Client: The target is S-adenosylmethionine decarboxylase proenzyme.

Target sequence: MIVGRHIIAELYGVKEELIAKEEVVRSIVEEVVDKAELTKVGSVYKQFNPHGVTGIVLIAESHVSIHTWPEYGLVNLDIFTCGDTSKVEKAFKLFLEKFKPESYRHYVLDRG

Starting minibinder: GPTPAEVARKRREMREFIAEREKEYNGASEEEQLRLLDENEREADRLMDRLGASVDNKGELSDVEWVDLAETMYWKKFLAKSRSELEEVLRRQ

A model of the two together, with the target as the first chain:
């Protein structure tokens, strides 16, 4: 029995303007979470110096987290939820549409 | 909150912790590598859950907890890459 699904992904060649500033990253992440119908409980984001953003969105008994390296055009995503695993797949597809990476790697892990 | 020195120490400690786990993984047999990935992925998830609980309880993360988040995200990247590579090796057998 599958209790939850993780997608852990590394996106490459992402334009710096999409991932340098907290406000832009937060807007993208919150839109994806909303459109994937993930129920947000809370979130925090941090702008690192000189650049880079880390964020976590708490979903009921799950999470979405992100870390960016604008200097490398790199995004690291972790999308996990219990329950409807199709929402994780939808969220990942939406992240790909918003970040428009040149390439990516990902790993799908079912928890049960 | 924590001083800059405490934050720097926490960053070094997390890097050393992760480096030890990476070294153990790289030196292990394929069978043991699979076990180590499972164990390490669960530990990384526990760290993320504790950070999520902190957000729920107080609405923010301390500077030390931000270090934990950043380093755990880095570690999860290594684990995901390692799992993909190991699974490819096993599939070719």
């Amino acid at each position: 029995m599958i209790v939850g699904r993780h997608i852990i992904a590394e996106l490459y060649g992402v334009k710096e303007e999409l991932i340098a500033k907290e406000e832009v990253v937060r807007s993208i992440v919150e839109e994806v979470v909303d459109k994937a119908e993930l129920t947000k409980v809370g979130s925090v984001y941090k702008q690192f110096n000189p650049h880079g953003v880390t964020g976590i969105v708490l979903i009921a008994e799950s999470h979405v987290s992100i870390h960016t390296w604008p200097e490398y055009g790199l995004v690291n995503l972790d999308i996990f939820t219990c329950g409807d695993t199709s929402k994780v797949e939808k969220a990942f597809k939406l992240f790909l549409e918003k970040f428009k990476p040149e390439s990516y790697r990902h790993y799908v892990l079912d928890r049960g | 909150g924590p001083t800059p020195a405490e934050v720097a120490r926490k960053r070094r400690e997390m890097r050393e912790f992760i480096a030890e786990r990476e070294k153990e993984y790289n030196g292990a047999s394929e069978e043991e590598q699979l076990r180590l990935l499972d164990e390490n992925e669960r530990e990384a998830d526990r760290l993320m859950d504790r950070l999520g609980a902190s957000v729920d309880n107080k609405g923010e993360l301390s500077d030390v907890e931000w270090v934990d988040l950043a380093e755990t995200m880095y570690w999860k990247k290594f684990l995901a890459k390692s799992r993909s590579e190991l699974e490819e090796v096993l599939r070719r057998q």

Consultant: The structures and the effect of every substitution come from computational predictions, with nothing measured.

Client: Binder R83, in helix 3, has no consistent target contact. What would you expect from R83L?

Consultant: Expect much weaker binding, likely. The binder can't be placed reliably on the target, and the contacts don't explain why. The starting design remains the current lead.

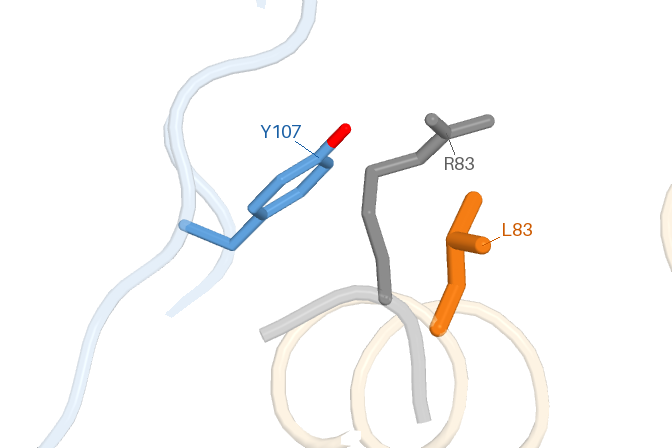
R83L near target Y107, with the old side chain gray, the new one orange and the target blue. Each close-up shows one of several predicted models, with close polar atoms joined by dashes; the description keeps to bonds found in a majority of the models.

Client: Binder D49 in helix 2 grazes target H63, and A80 in helix 3 rests against target I8 and Y107. Tell me if D49Q/A80V compromises binding.

Consultant: Yes, predicted binding is weaker, with no dependable bound arrangement. Valine may crowd a spot suited to alanine, but either substitution could be responsible.

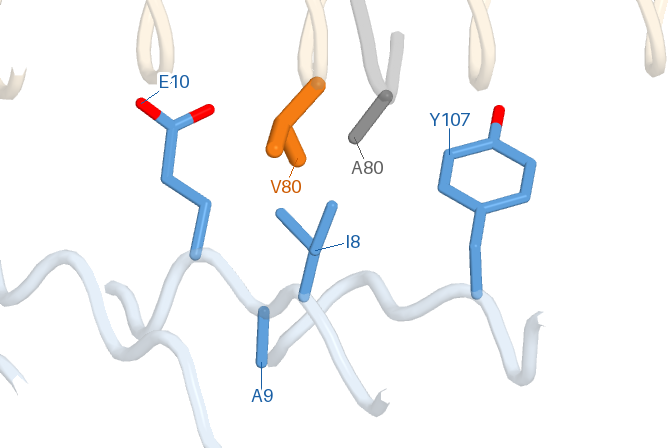
A80V with target I8, A9, E10 and Y107.

Client: Binder L69 in helix 3 lies against target T54 and I56. Choose one label for L69I: beneficial, detrimental, or neutral.

Consultant: Detrimental, as modelled, and the placement is uncertain. Isoleucine is also hydrophobic but branches nearer the backbone, so shape probably matters here.

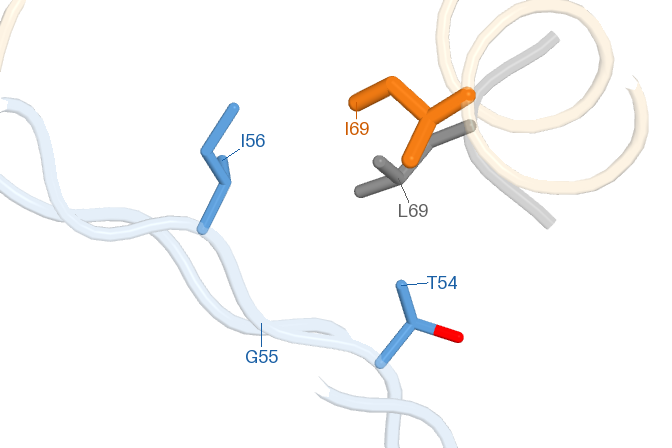
L69I with target T54, G55 and I56.

Client: Binder K77 in helix 3 leans on target E10 and forms a salt bridge with it. With K77L, is binding tightened or loosened?

Consultant: Greatly tightened, the prediction says, and this becomes the current lead. Leucine still touches E10, without the charge pair. Binder V55 gains contact with target G42, and binder K81 with target Y107, while binder K76 loses its packing against target D78. Leucine may suit this partly hydrophobic strand surface better and help steady the helix.

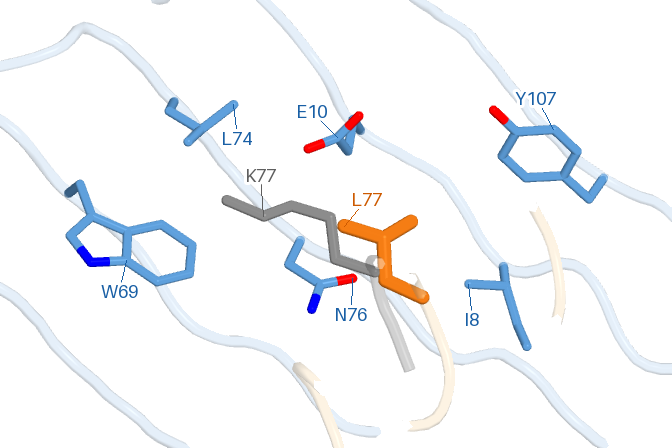
K77L with target residues including I8, E10 and Y107.

Client: In that lead, binder K76 hydrogen-bonds to target H6, touches I8 and keeps a salt bridge to D78. What would you expect from K76Q?

Consultant: Expect far weaker binding. Glutamine only brushes those three residues, and apparently nothing in this variant makes up for the lost interactions.

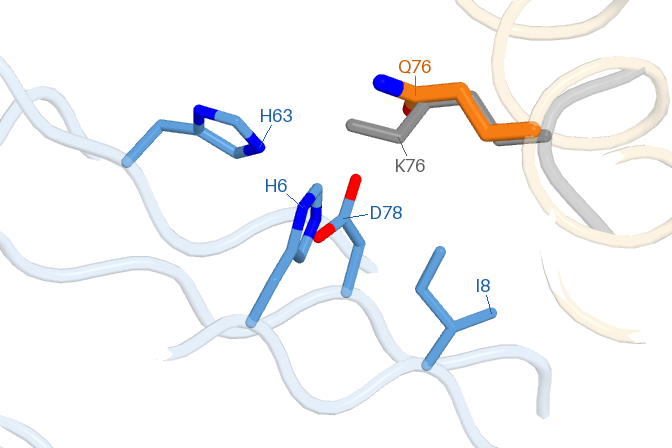
K76Q with target H6, I8, H63 and D78.

Client: Binder M73 in helix 3 spans target S65, I66, H67 and N76, with a backbone hydrogen bond to the last. Does M73N compromise binding?

Consultant: Yes, predicted binding drops. Asparagine makes just a hydrogen bond to target S65, which probably can't replace methionine's broad packing across the strands.

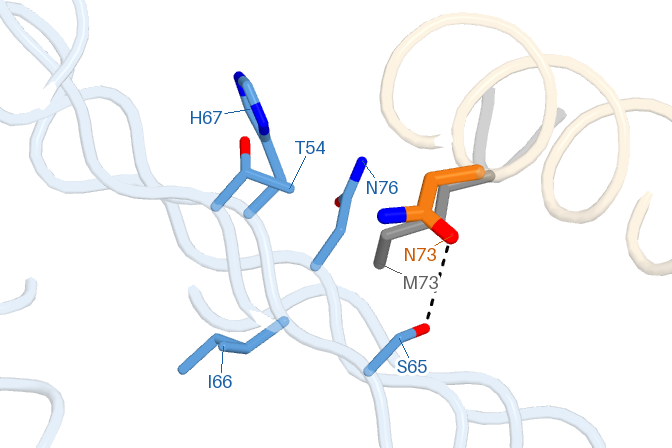
M73N with target residues including S65, H67 and N76.

Client: Binder V55 in helix 2 covers target G42, S43 and V44. Binder K81 in helix 3 forms a salt bridge with target E10 and touches Y107. Is V55H/K81F beneficial, detrimental, or neutral?

Consultant: Strongly detrimental in the prediction, which finds no convincing complex. Histidine may be too bulky, or the lost charge may matter; this round can't separate them.

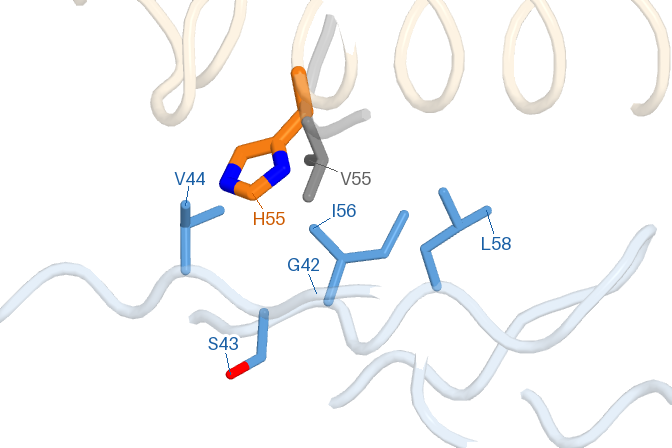
V55H laid onto the earlier design's pose, with target residues including G42, S43 and V44.

Client: Binder D56 in helix 2 meets target L58, and W66 in helix 3 lies across target V44, Y45, K46 and T54. Does D56T/W66E tighten or loosen binding?

Consultant: It loosens modelled binding considerably. Threonine hardly reaches L58, glutamate touches only target K46 and F48, and binder V55 loses target G42. Removing the broad indole ring is a plausible cause, though the substitutions aren't separated.

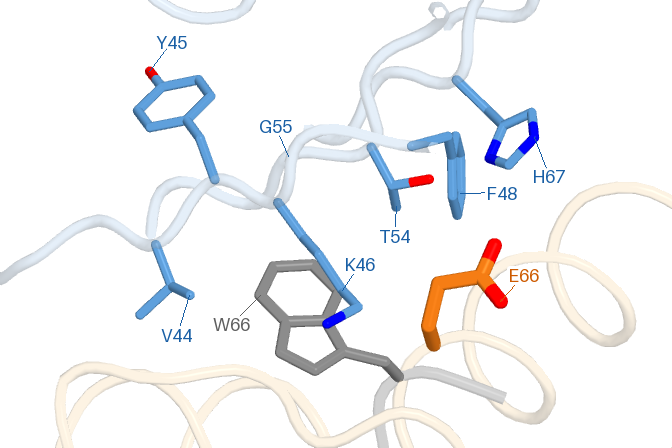
W66E with target residues including V44, K46, F48 and T54.

Client: Binder R50 in helix 2 makes no lasting contact, and A70 in helix 3 just brushes target H67. What would you expect from R50K/A70F?

Consultant: Expect roughly unchanged binding, so the pair isn't carried forward. Lysine stays unengaged, while phenylalanine settles against target H67 and W69. The added aromatic contact brings no evident net gain in this pairing.

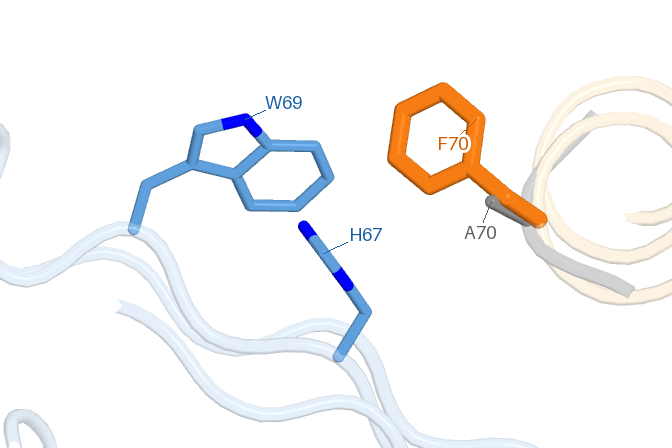
A70F with target H67 and W69.

Client: Binder M48 in helix 2 rests on target H63, and E60 in the binder's loop skims target V44. Tell me if M48W/E60Q compromises binding.

Consultant: Yes, severely, by prediction, leaving no trustworthy placement. Rigid tryptophan may not fit where flexible methionine does, although the loop's charge change could contribute.

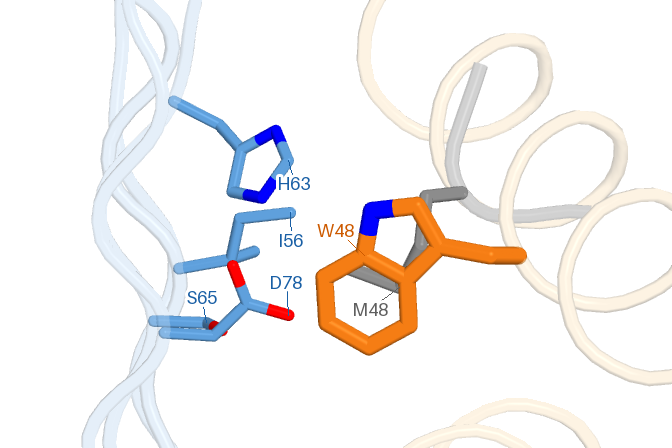
M48W with target I56, H63, S65 and D78.

Client: Binder A80 sits against target I8 and Y107. Which label fits A80P: beneficial, detrimental, or neutral?

Consultant: Very detrimental, as computed, and the binding position is unresolved. Proline lacks the backbone hydrogen a helix uses, so it probably distorts helix 3.

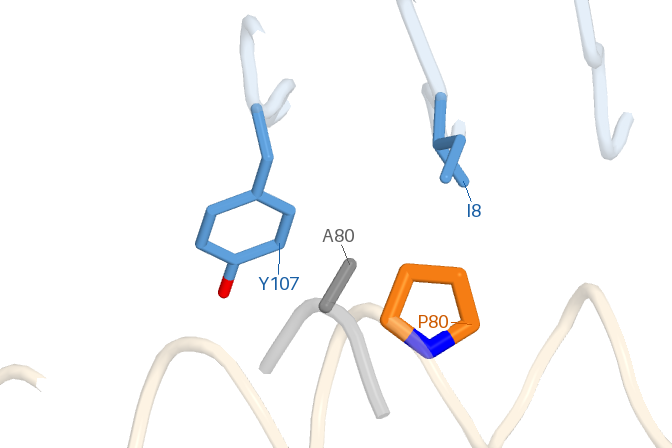
A80P with target I8 and Y107.

Client: One turn along, binder S84 also touches target Y107. With S84F, is binding tightened or loosened?

Consultant: Much loosened, by the look of the model. Phenylalanine still contacts Y107, so the contacts don't account for the drop.

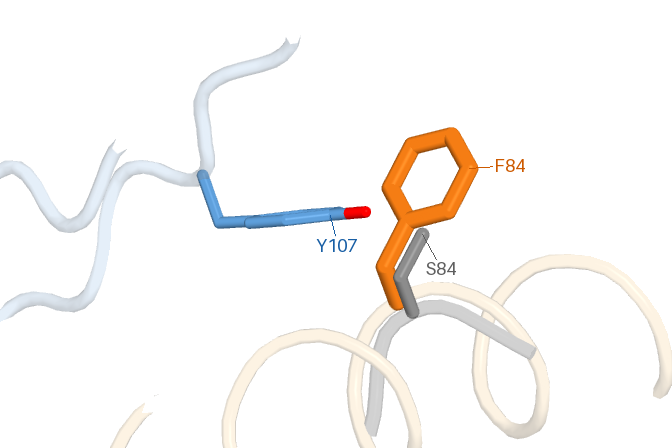
S84F with target Y107.

Client: Back to binder M73, which reaches target S65, I66, H67 and N76. What would you expect from M73L?

Consultant: Expect much weaker binding, probably. Leucine keeps only S65 and I66. Binder W66 picks up target G55, but binder K76 loses its hydrogen bond to target H6. Together with M73N, this suggests that methionine's unbranched reach matters beyond its hydrophobicity.

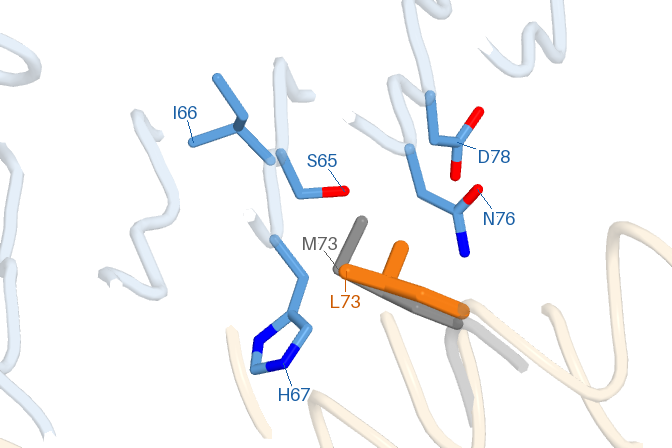
M73L with target residues including S65, I66, H67 and N76.

Client: Binder G52 in helix 2 has only glancing contact with target L58. Does G52F compromise binding?

Consultant: Yes, predicted binding falls. The ring reaches target I56, L58 and H63, but binder M48, V55 and K76 lose their respective contacts with target H63, G42 and H6. K76 also ends up near the similarly charged target R111. The added bulk seems to shift the surrounding interface.

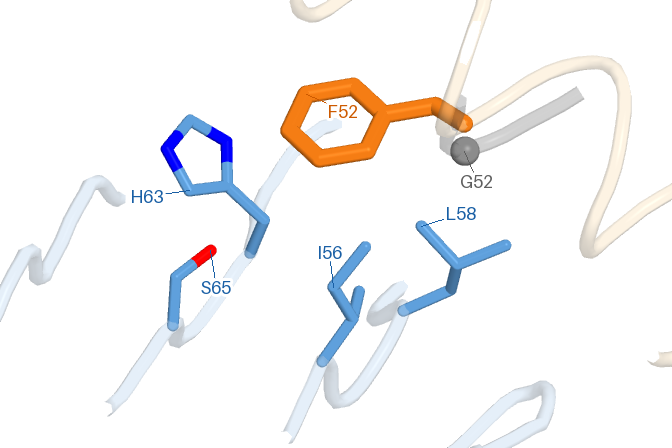
G52F with target I56, L58, H63 and S65.

Client: Binder M48 contacts target H63, while binder K81 engages target E10 and Y107. Choose beneficial, detrimental, or neutral for M48F/K81Y.

Consultant: Detrimental by a wide predicted margin, without a reliable complex. Two flexible side chains become rings and a charge pair is removed; any of these changes might be the cause.

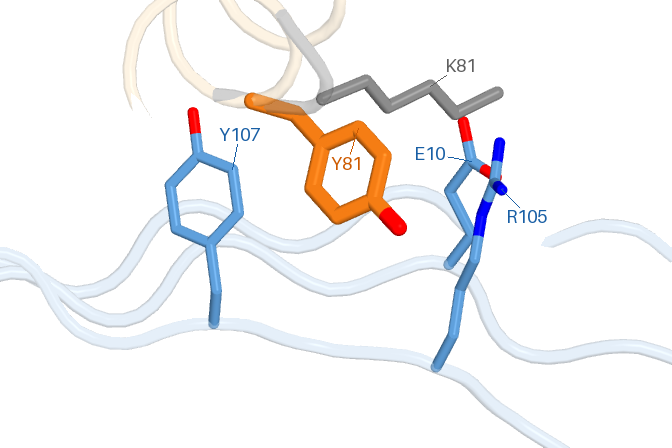
K81Y with target E10, R105 and Y107.

Client: Binder L69 nestles against target T54 and I56. Does L69Y tighten or loosen binding?

Consultant: It sharply loosens predicted binding, and no clear docking emerges. With isoleucine also faring worse, the site appears selective for leucine's size and shape.

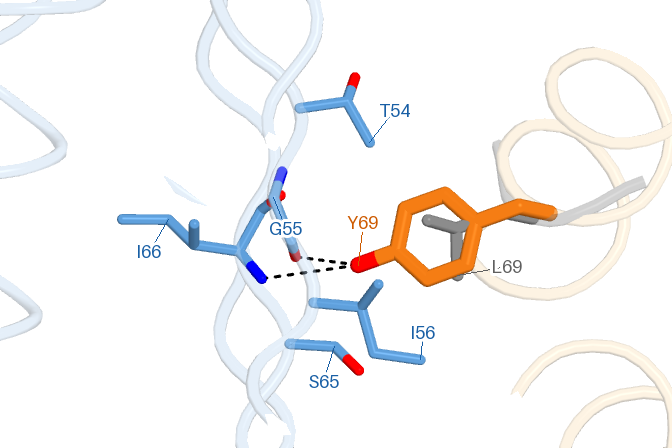
L69Y with target residues including T54, I56 and S65.

Client: What would you expect from V55H/L69Y, which changes both the valine on target G42 through V44 and the leucine on target T54 and I56?

Consultant: Expect far weaker binding, again with uncertain placement. L69Y does that alone, so this round says little about histidine except that it offers no rescue.

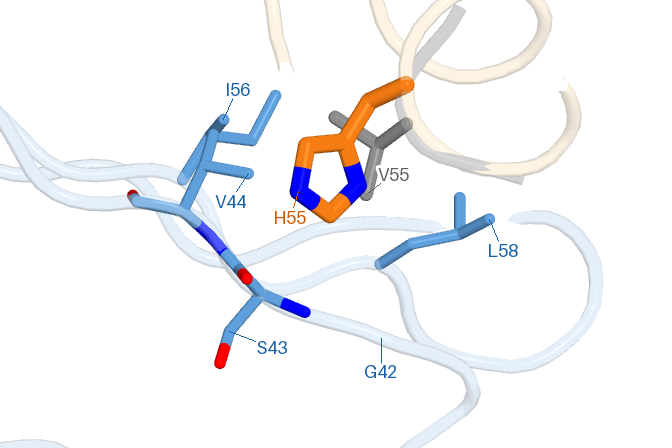
V55H laid onto the earlier design's pose, with target G42, S43, V44, I56 and L58.

Client: Binder G59 in the loop grazes target V44, and binder K81 meets target E10 and Y107. Tell me if G59L/K81M compromises binding.

Consultant: Yes, heavily, in the model, which yields no settled arrangement. The loop may need glycine's flexibility, or lysine's charge may help. Each K81 substitution comes with a second change, so its own cost is unknown.

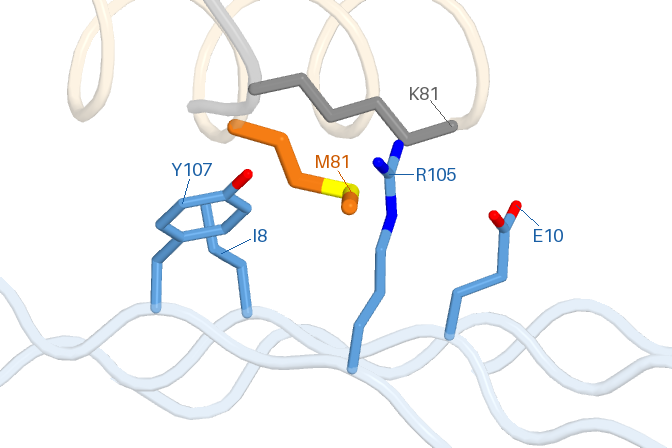
K81M with target I8, E10, R105 and Y107.

Client: Binder A70 scarcely reaches target H67. Binder K76 hydrogen-bonds to target H6, touches I8 and pairs with D78. Is A70F/K76N beneficial, detrimental, or neutral?

Consultant: Beneficial, as predicted, and it becomes the current lead. Phenylalanine lies against target H67 and W69, asparagine only skims lysine's former partners, and binder A80 gains target L109. The ring and the shorter side chain may together let helix 3 seat better. Neither earns sole credit: A70F is neutral alongside R50K, and K76N never appears alone.

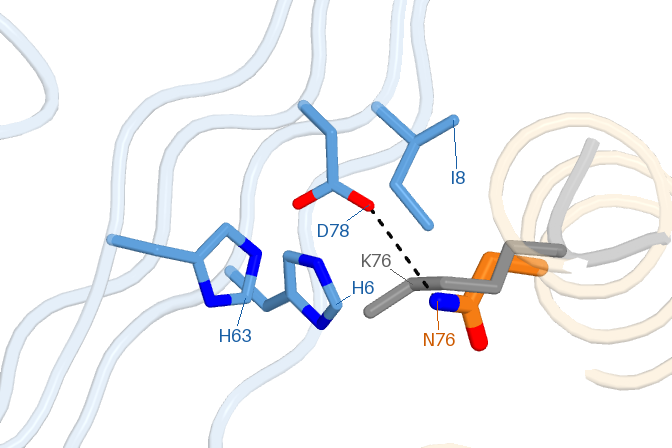
K76N with target H6, I8, H63 and D78.

Client: Which design comes out best overall?

Consultant: The one carrying A70F/K76N/L77 in place of the starting residues, that is, K77L followed by A70F/K76N. Its predicted binding is far better than the start's, and its interface is modelled with confidence.

Final sequence: GPTPAEVARKRREMREFIAEREKEYNGASEEEQLRLLDENEREADRLMDRLGASVDNKGELSDVEWVDLFETMYWNLFLAKSRSELEEVLRRQ

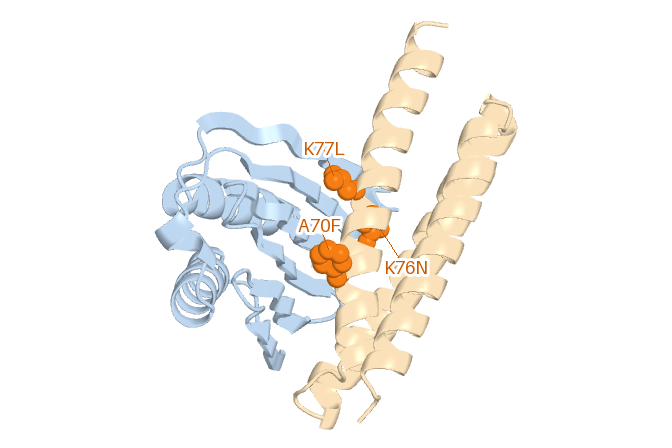
The whole final complex, with the target pale blue, the binder pale orange and the A70F/K76N/K77L side chains as orange spheres.

Client: What does this target want from a binder?

Consultant: The predictions favor closely fitted, mostly hydrophobic side chains laid across its strands. Binder helix 3 carries most of them: a broad aromatic at 66 over target V44 through K46, leucine at 69 on target T54 and I56, long, flexible methionine at 73 across target S65 through H67, and small alanine at 80 by target I8 and Y107. Leucine at 77 is the clearest single gain, despite replacing a salt bridge. Phenylalanine at 70 and asparagine at 76 are favored as a pair, whereas glutamine alone at 76 fares poorly.

Binder M48, V55, D56 and L61 add packing, and binder D45 and D63 form salt bridges with target R111 and K46, though none of these contributions is isolated. The predictions also favor keeping binder R83 and S84 and, less certainly, K81.

They argue against proline at 80, shorter side chains at 73, isoleucine at 69, and bulky rings at 52, 69 or 84. Rings at 48 or 55 and glutamate at 66 are suspect too, on evidence from paired substitutions only.